The target is a response regulator receiver domain-containing protein from Dyadobacter.

Target sequence: MKIPPFEVAIVDDNALVRHATRYMLSNNNINIAFEAENGQDCIEKMQQSSQKPDIIVLDMEMPIMTGFQAAVILKKNWPLTKIIAFSGRDDSESIRDILAAGADFFLSKHSEPAAFISLVRSASGLV

Starting nanobody, numbered sequentially along the chain: QVQLVESGGGSVQAGGSLRLSCAASGSTSDIIFMAWFRQAPGKGREGVAVIAGRAQYRDAVKGRFTISQDNAKNTLYLQMNSLKPEDTAMYYCAAVGSGDAYAVGLPPELYDYWGQGTQVTVSS

Predicted complex (target, then binder):
Amino acid sequence: MKIPPFEVAIVDDNALVRHATRYMLSNNNINIAFEAENGQDCIEKMQQSSQKPDIIVLDMEMPIMTGFQAAVILKKNWPLTKIIAFSGRDDSESIRDILAAGADFFLSKHSEPAAFISLVRSASGLV
Amino acid sequence: QVQLVESGGGSVQAGGSLRLSCAASGSTSDIIFMAWFRQAPGKGREGVAVIAGRAQYRDAVKGRFTISQDNAKNTLYLQMNSLKPEDTAMYYCAAVGSGDAYAVGLPPELYDYWGQGTQVTVSS
Repeated sequence: MKIPPFEVAIVDDNALVRHATRYMLSNNNINIAFEAENGQDCIEKMQQSSQKPDIIVLDMEMPIMTGFQAAVILKKNWPLTKIIAFSGRDDSESIRDILAAGADFFLSKHSEPAAFISLVRSASGLV
Repeated sequence: QVQLVESGGGSVQAGGSLRLSCAASGSTSDIIFMAWFRQAPGKGREGVAVIAGRAQYRDAVKGRFTISQDNAKNTLYLQMNSLKPEDTAMYYCAAVGSGDAYAVGLPPELYDYWGQGTQVTVSS
């Protein structure tokens, strides 16, 4: 099955995580729409863009505006954009809470890079 | 160990409905997430719907299929309405156990346990 070209936004307050995520996506020929440093920054960039990203990789543990708060706003205002929650909290209760907040999918920060790429490509096929 | 058994498949004309069931047994307290997959002849398995707090669907079935779960009976359901010939496939129930919950989504490689499948055939 062919997956059409798609764009991913990276939202994480940690510059090293953003860099690693950007590197991993670029090395797999996945286009990056924008990067944001927190939930508010992400929402501002979504409001500015005429073409929205297909997927947002959203850090759940951000200061100021948490990924939970951002997910609620993103899902309400841009429901066609898929949200992959990216979290170091990967116990079953945390995963359920994250998905209930509006994330479409979940990825542990402890996951292997192959799982990251596989999930991103699968989520793009659901557009 | 977890065992998954699907039922409810069959033949139906386009526009019809079917309800699939998946009964889980064994170490069911270890199950974190359950999902439905399908595989058409000559194709790979593709995710149809997953439930973990919220239901997520492949776009091709959204609005027509509904995943639900009865935790008291360890049973997963897939209500399939407005069926189309392209929905013809072997449908599989799948689950992820507590020791392996690193991602929740539709990629089949995320899932540890699989049922034998139940055939759904939709004629035009």

All structures and outcomes described here come from computed predictions, and no affinity has been measured.

The first candidate makes two CDR2 edits, A52I and Q56W. Ala52 grazes target Leu99, and Gln56 rests against target Asp104. The pair is predicted to impair binding, so the starting design remains the baseline. No reliable bound arrangement emerges, leaving no contacts to explain the loss or assign it to either edit.

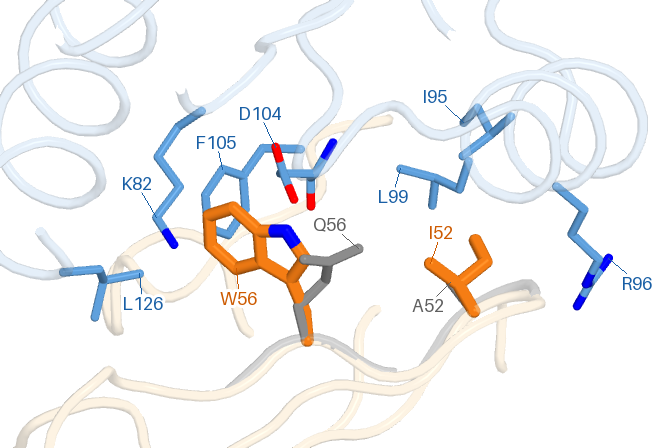
Q56W and A52I overlaid on the earlier pose near target Lys82, Leu99, Asp104 and Phe105, with old side chains gray, new ones orange and target residues blue. Dashes in these pictures mark polar contacts in a single prediction; the text goes by what most predictions agree on, which may be fewer bonds.

The next candidate combines G53N in CDR2 with L106I in CDR3. Gly53 has no stable partner, while Leu106 brushes target Phe105 and Ser122. Predicted binding is essentially unchanged, and neither edit is kept. Asn53 hydrogen-bonds to the backbone of target Gly102 and Ala103, and Ile106 meets target Phe105, Ser122 and Leu126. The pose shifts, however, and these gains may be offset by lost contacts with target Leu99 and Asp104.

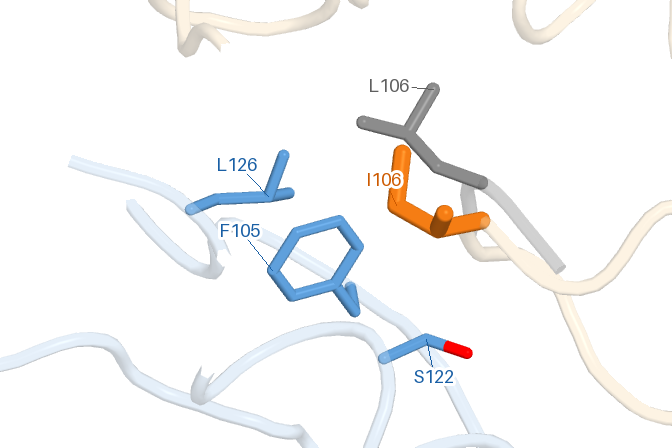
L106I beside target Phe105, Ser122 and Leu126.

Y57P and D59L alter CDR2, where Tyr57 makes no lasting contact and Asp59 forms a salt bridge with target Lys82. This candidate is predicted to impair binding and is dropped. It cannot be placed confidently on the target. Proline may distort the local backbone, although its effect cannot be separated from the removal of the charge.

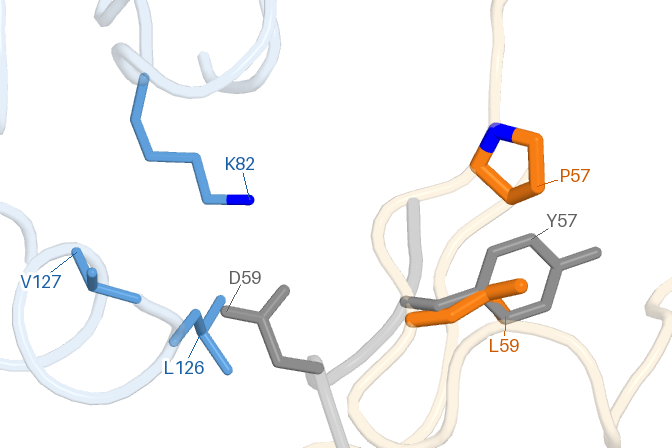
D59L and Y57P overlaid on the earlier pose near target Lys82, Leu126 and Val127.

R54N replaces a CDR2 arginine lying against target Gly102, and G105L replaces a CDR3 glycine that skims target Phe105 and Leu119. Together they are predicted to impair binding, and the baseline stands. The bound position is uncertain. One possibility is that leucine needs more room than the glycine site offers.

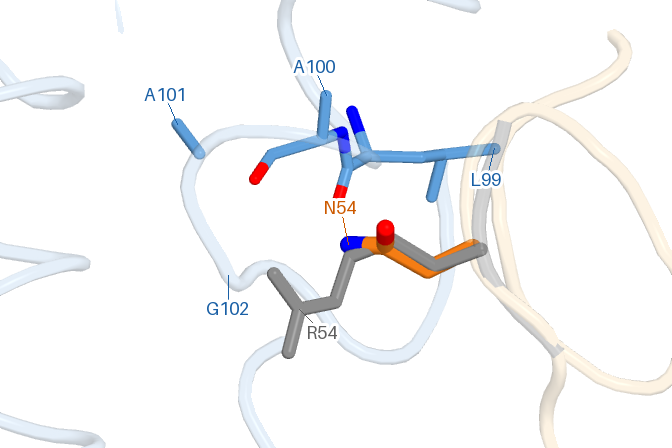
R54N overlaid on the earlier pose near target Leu99, Ala100 and Gly102.

A101V and Y102M change neighboring CDR3 residues. Ala101 lightly touches target Asp90 and Ile95, while Tyr102 lies against target Ser108 and His110 and shares a backbone hydrogen bond with the serine. The edits are predicted to improve binding and both enter the baseline. Val101 packs against target Ile95, and Met102 keeps the backbone bond while contacting target Ser111. A fuller hydrophobic contact and a more flexible neighbor could each contribute.

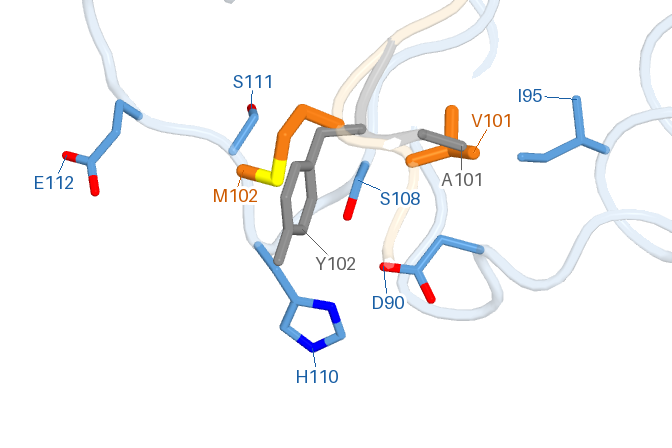
Y102M and A101V with target Ile95, Ser108, His110 and Ser111.

R54F is then paired with the CDR3 edit A103V. In this baseline Arg54 sits against target Leu99 and Ala100, and binder Ala103 against target Leu107. The combination is predicted to impair binding severely and is discarded. No dependable pose is found. Replacing a flexible, charged side chain with a ring may be costly, as may crowding the alanine site.

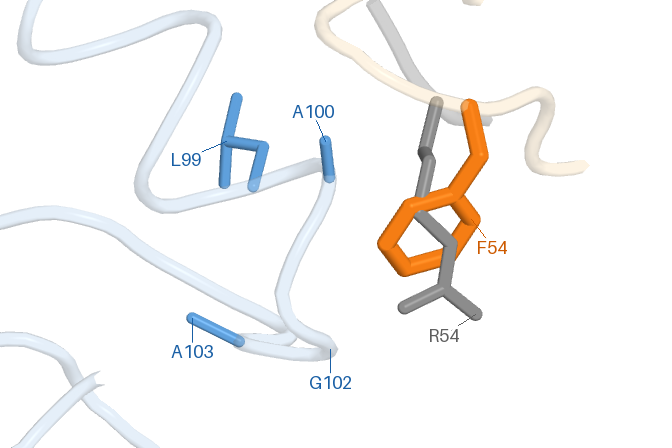
R54F with target Leu99, Ala100, Gly102 and Ala103.

A52I returns on its own, enlarging the alanine that just reaches target Leu99. It is predicted to improve binding and is carried forward. Ile52 now leans on target Arg96, although binder Val104 loses its contact with target Leu99. The gain belongs to this single edit, probably because the larger nonpolar side chain fills space that alanine leaves empty.

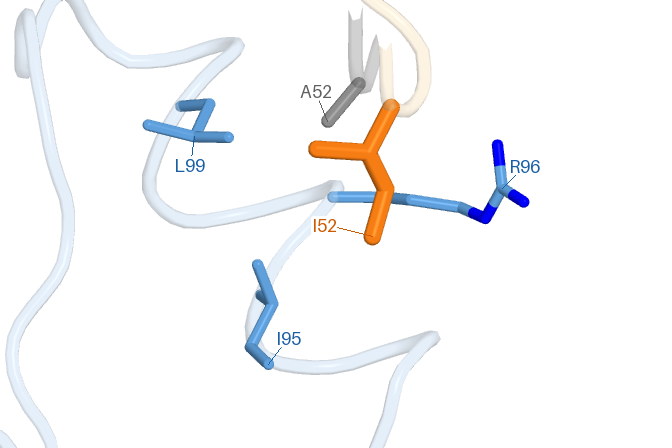
A52I with target Ile95, Arg96 and Leu99.

R58E reverses a CDR2 charge in glancing contact with target Val127, and L106R adds a charge where leucine brushes target Phe105 and Ser122. These edits are predicted to impair binding greatly, leaving the baseline as it is. The model settles on no clear complex. Arginine plausibly suits the largely nonpolar surface facing position 106 poorly, though the reversal at 58 may also matter.

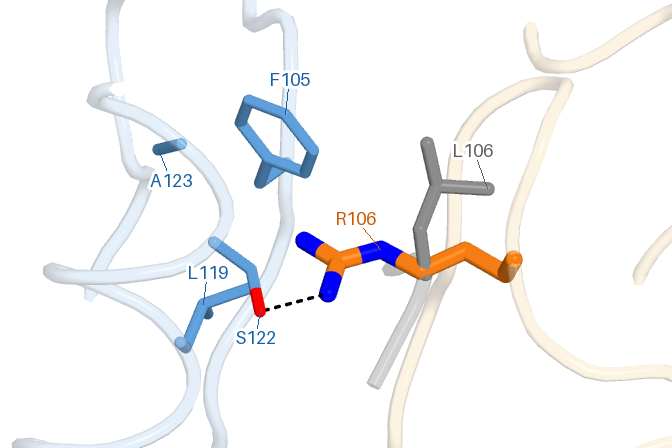
L106R with target Phe105, Leu119, Ser122 and Ala123.

Another candidate carries D59Q and G105F. Asp59 still pairs with target Lys82, and Gly105 still skims target Phe105 and Leu119. A large impairment of binding is predicted, and neither edit is retained. There is no trustworthy pose to inspect, but the result resembles that of the G105L candidate and suggests limited room at binder position 105.

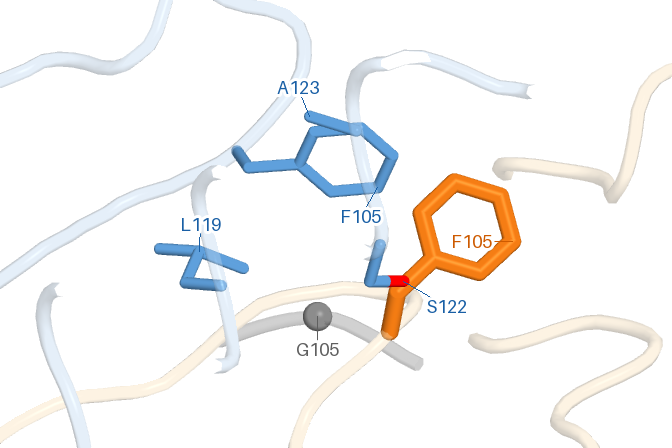
G105F overlaid on the earlier pose near target Phe105, Leu119 and Ser122.

D59R reverses the charge facing target Lys82, while A103V enlarges the residue resting on target Leu107. The candidate is predicted to impair binding and is set aside. Arg59 hydrogen-bonds to the backbone of target Ser124 and Gly125 and touches target Val127, and Val103 meets target Leu119. Binder Arg54 gains a salt bridge with target Asp104. However, Arg59 and Arg54 lie near target Lys82 and Lys75, respectively, so repulsion may outweigh the new bonds.

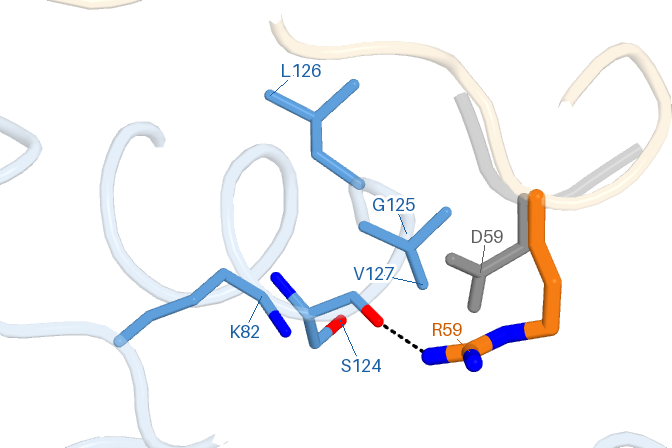
D59R near target Lys82, Ser124, Gly125 and Val127, with the old binder overlaid on the new pose.

G53N and Q56W are next combined. Gly53 now grazes target Arg96, and Gln56 lies against target Asp104 and Phe105. The pair is predicted to improve binding markedly and becomes part of the baseline. Asn53 hydrogen-bonds to the backbone of target Ala103, while Trp56 spreads across target Lys82, Asp104, Phe105, Leu126 and Val127. Binder Ile52 moves from target Arg96 to Leu99 and Phe105, and binder Tyr57 gains a backbone bond with target Val127. The Asp59 salt bridge disappears, apparently outweighed by the broad packing and new hydrogen bonds. Each edit appears earlier in a candidate that brings no gain, so their value seems to depend on each other or on the edits kept since.

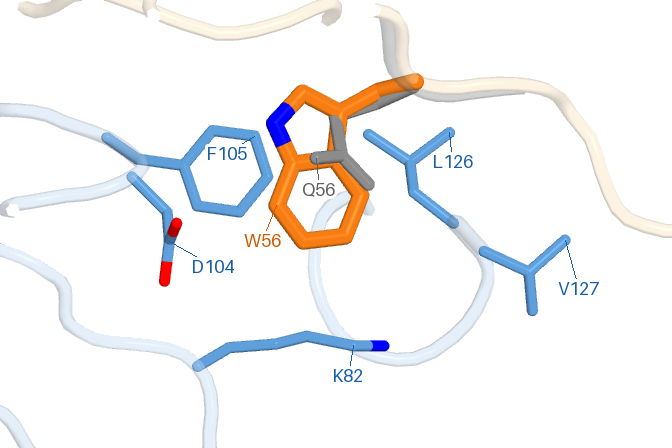
Q56W near target Lys82, Asp104, Phe105, Leu126 and Val127, with the old binder overlaid on the new pose.

L106I and L110I exchange two CDR3 leucines for their isomer. Leu106 now contacts target Leu126, whereas Leu110 has no persistent partner. An improvement in binding is predicted, and both edits are adopted. Ile106 reaches target Ser122 as well as Leu126, while Ile110 still makes no regular contact. A closer fit at 106 is a plausible cause, but an indirect effect of 110 on the loop cannot be excluded.

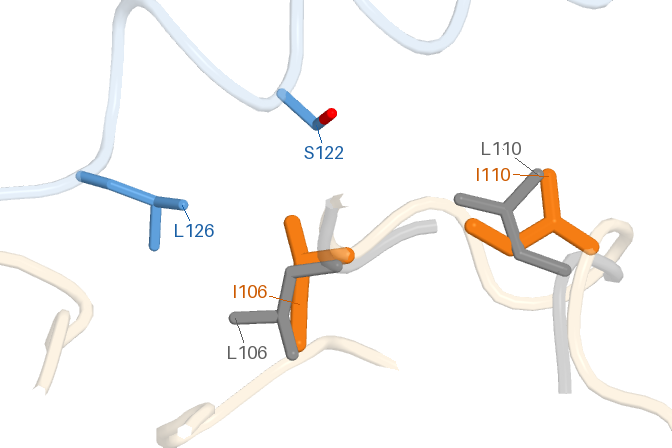
L106I and L110I with target Ser122 and Leu126.

Y57F and D59G revisit CDR2, where Tyr57 bonds backbone to backbone with target Val127 and Asp59 only brushes target Gly125 and Val127. The edits are predicted to impair binding sharply and are not kept. Gly59 forms a backbone bond with target Gly125, but Phe57 loses its own and merely grazes target Leu126 and Val127. Binder Arg54 also approaches the like charge of target Lys75. Since phenylalanine has the same backbone as tyrosine, the lost bond probably reflects a shift of this segment.

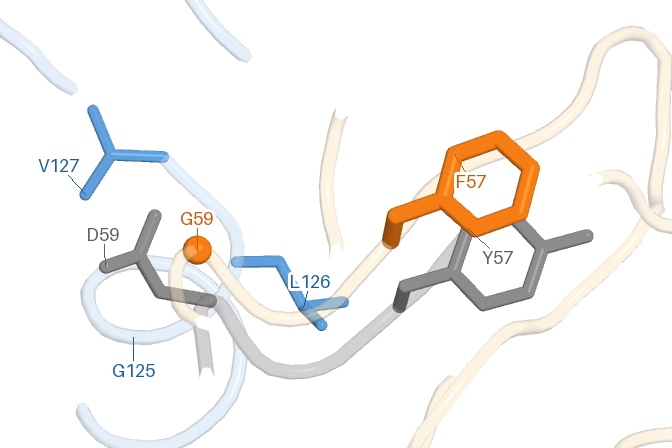
Y57F and D59G with target Gly125, Leu126 and Val127.

I52F accompanies Y57F in the following candidate. Ile52 packs against target Leu99 and Phe105, and Tyr57 holds its backbone bond to target Val127. This pairing is predicted to impair binding heavily, so the baseline is unchanged. Phe52 contacts target Ile95 and Leu99, Phe57 has no stable contact, and binder Asn53 loses its bond to target Ala103. The ring at 52 may displace CDR2, although both Y57F candidates lose the Val127 bond, which also casts suspicion on that edit.

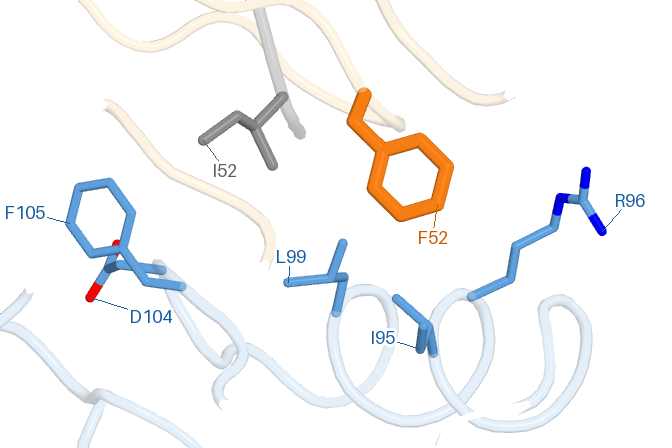
I52F with target Ile95, Leu99 and Phe105.

W56D replaces the tryptophan that covers target Lys82, Asp104, Phe105, Leu126 and Val127, and V101I extends the valine on target Ile95. Binding is predicted to be greatly impaired, and the candidate is rejected. Asp56 forms a salt bridge with target Lys82 but sits near the negative Asp104, and binder Ala103 leaves target Leu107. Because Ile101 retains the Ile95 contact, the loss of the broad aromatic surface is the likelier cause.

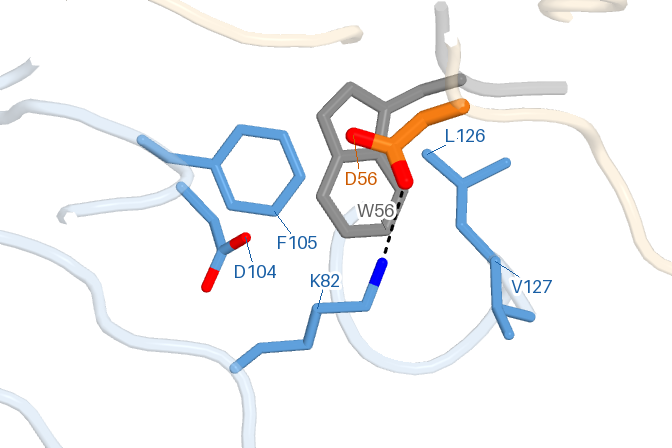
W56D with target Lys82, Asp104, Phe105, Leu126 and Val127.

Y57S and D59N put small polar residues in place of Tyr57, bonded to target Val127, and Asp59, loosely touching target Gly125 and Val127. They are predicted to impair binding substantially and are discarded. With no credible pose, the cause is unclear, though the tyrosine side chain may help hold this stretch of backbone in place.

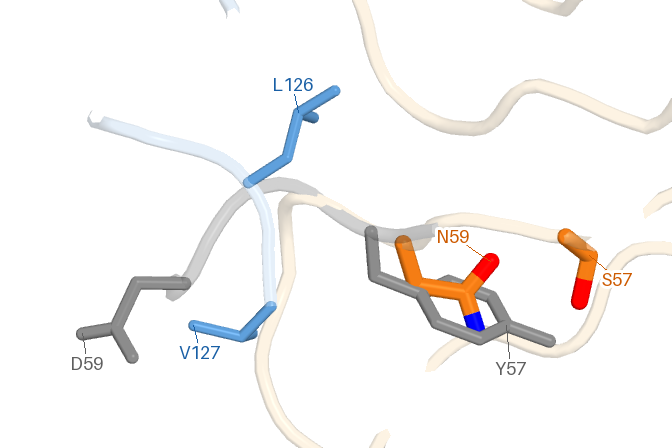
Y57S and D59N overlaid on the earlier pose near target Leu126 and Val127.

R58A trims an arginine that skims target Gly125, Leu126 and Val127, while P107R replaces a CDR3 proline seated on target Ser118, Leu119 and Ser122. The prediction is a severe impairment of binding, and the baseline holds. The candidate finds no well-defined position. A compact, rigid proline probably fits this target helix better than a long, charged arginine, but the edits are not tested separately.

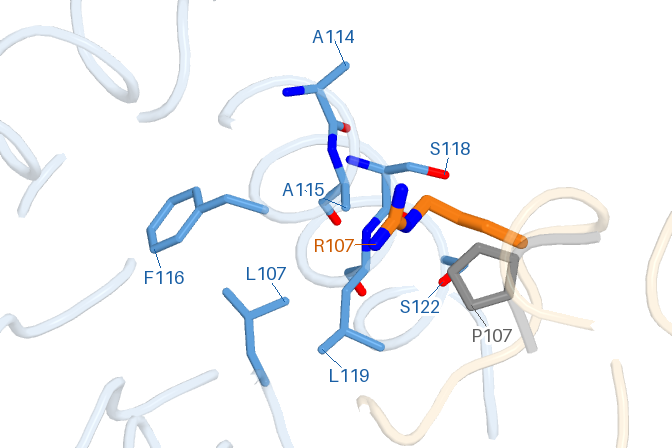
P107R overlaid on the earlier pose near target Ser118, Leu119 and Ser122.

I52Y is combined with the CDR3 edit V104P. Ile52 rests on target Leu99 and Phe105, and Val104 both packs against target Phe106 and hydrogen-bonds to it through the backbone. These edits are predicted to impair binding strongly and are dropped. No convincing complex results. Proline lacks an amide hydrogen and could break the pairing with the target strand, while tyrosine may be too bulky at 52.

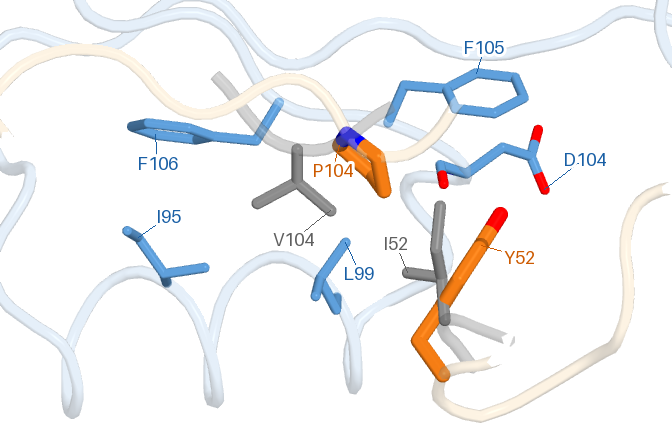
V104P and I52Y overlaid on the earlier pose near target Leu99, Phe105 and Phe106.

The best design carries A52I, G53N, Q56W, A101V, Y102M, L106I and L110I. Together they are predicted to improve binding greatly over the start, with a confidently modelled interface.

Final sequence: QVQLVESGGGSVQAGGSLRLSCAASGSTSDIIFMAWFRQAPGKGREGVAVIINRAWYRDAVKGRFTISQDNAKNTLYLQMNSLKPEDTAMYYCAAVGSGDVMAVGIPPEIYDYWGQGTQVTVSS

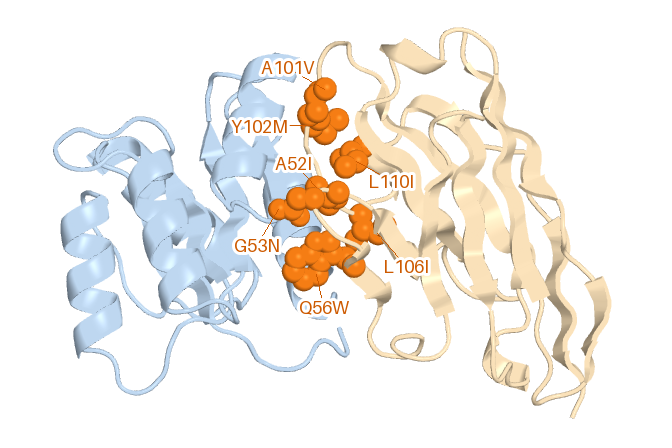
The whole final complex, with the target pale blue, the binder pale orange and side chains that differ from the start as orange spheres.

The predictions favor a binder that combines nonpolar packing with hydrogen bonds to the target backbone. In CDR2, this means a branched aliphatic Ile52 on target Leu99 and Phe105, a polar Asn53 bonding to target Ala103, and a broad aromatic Trp56 spanning target Lys82, Asp104, Phe105, Leu126 and Val127. Asn53 and Trp56 are favored as a pair, with Tyr57 preserved for its backbone bond to target Val127.

In CDR3, the predictions favor modest hydrophobic side chains: Val101 on target Ile95, Ala103 on target Leu107, and Ile106 and Pro107 along the target stretch from Ser118 to Leu126. Met102 and Val104 pair through their backbones with target Ser108 and Phe106, and Glu109 hydrogen-bonds to target Ser118.

The changes to avoid, all inferred from paired edits, are aromatic rings at binder position 52, replacement of Arg54 or Tyr57, added bulk at 103 or 105, proline at 104, and charge at 56, 106 or 107. Every candidate that alters Arg58 or Asp59 also fares worse, and new salt bridges do not by themselves ensure better predicted binding.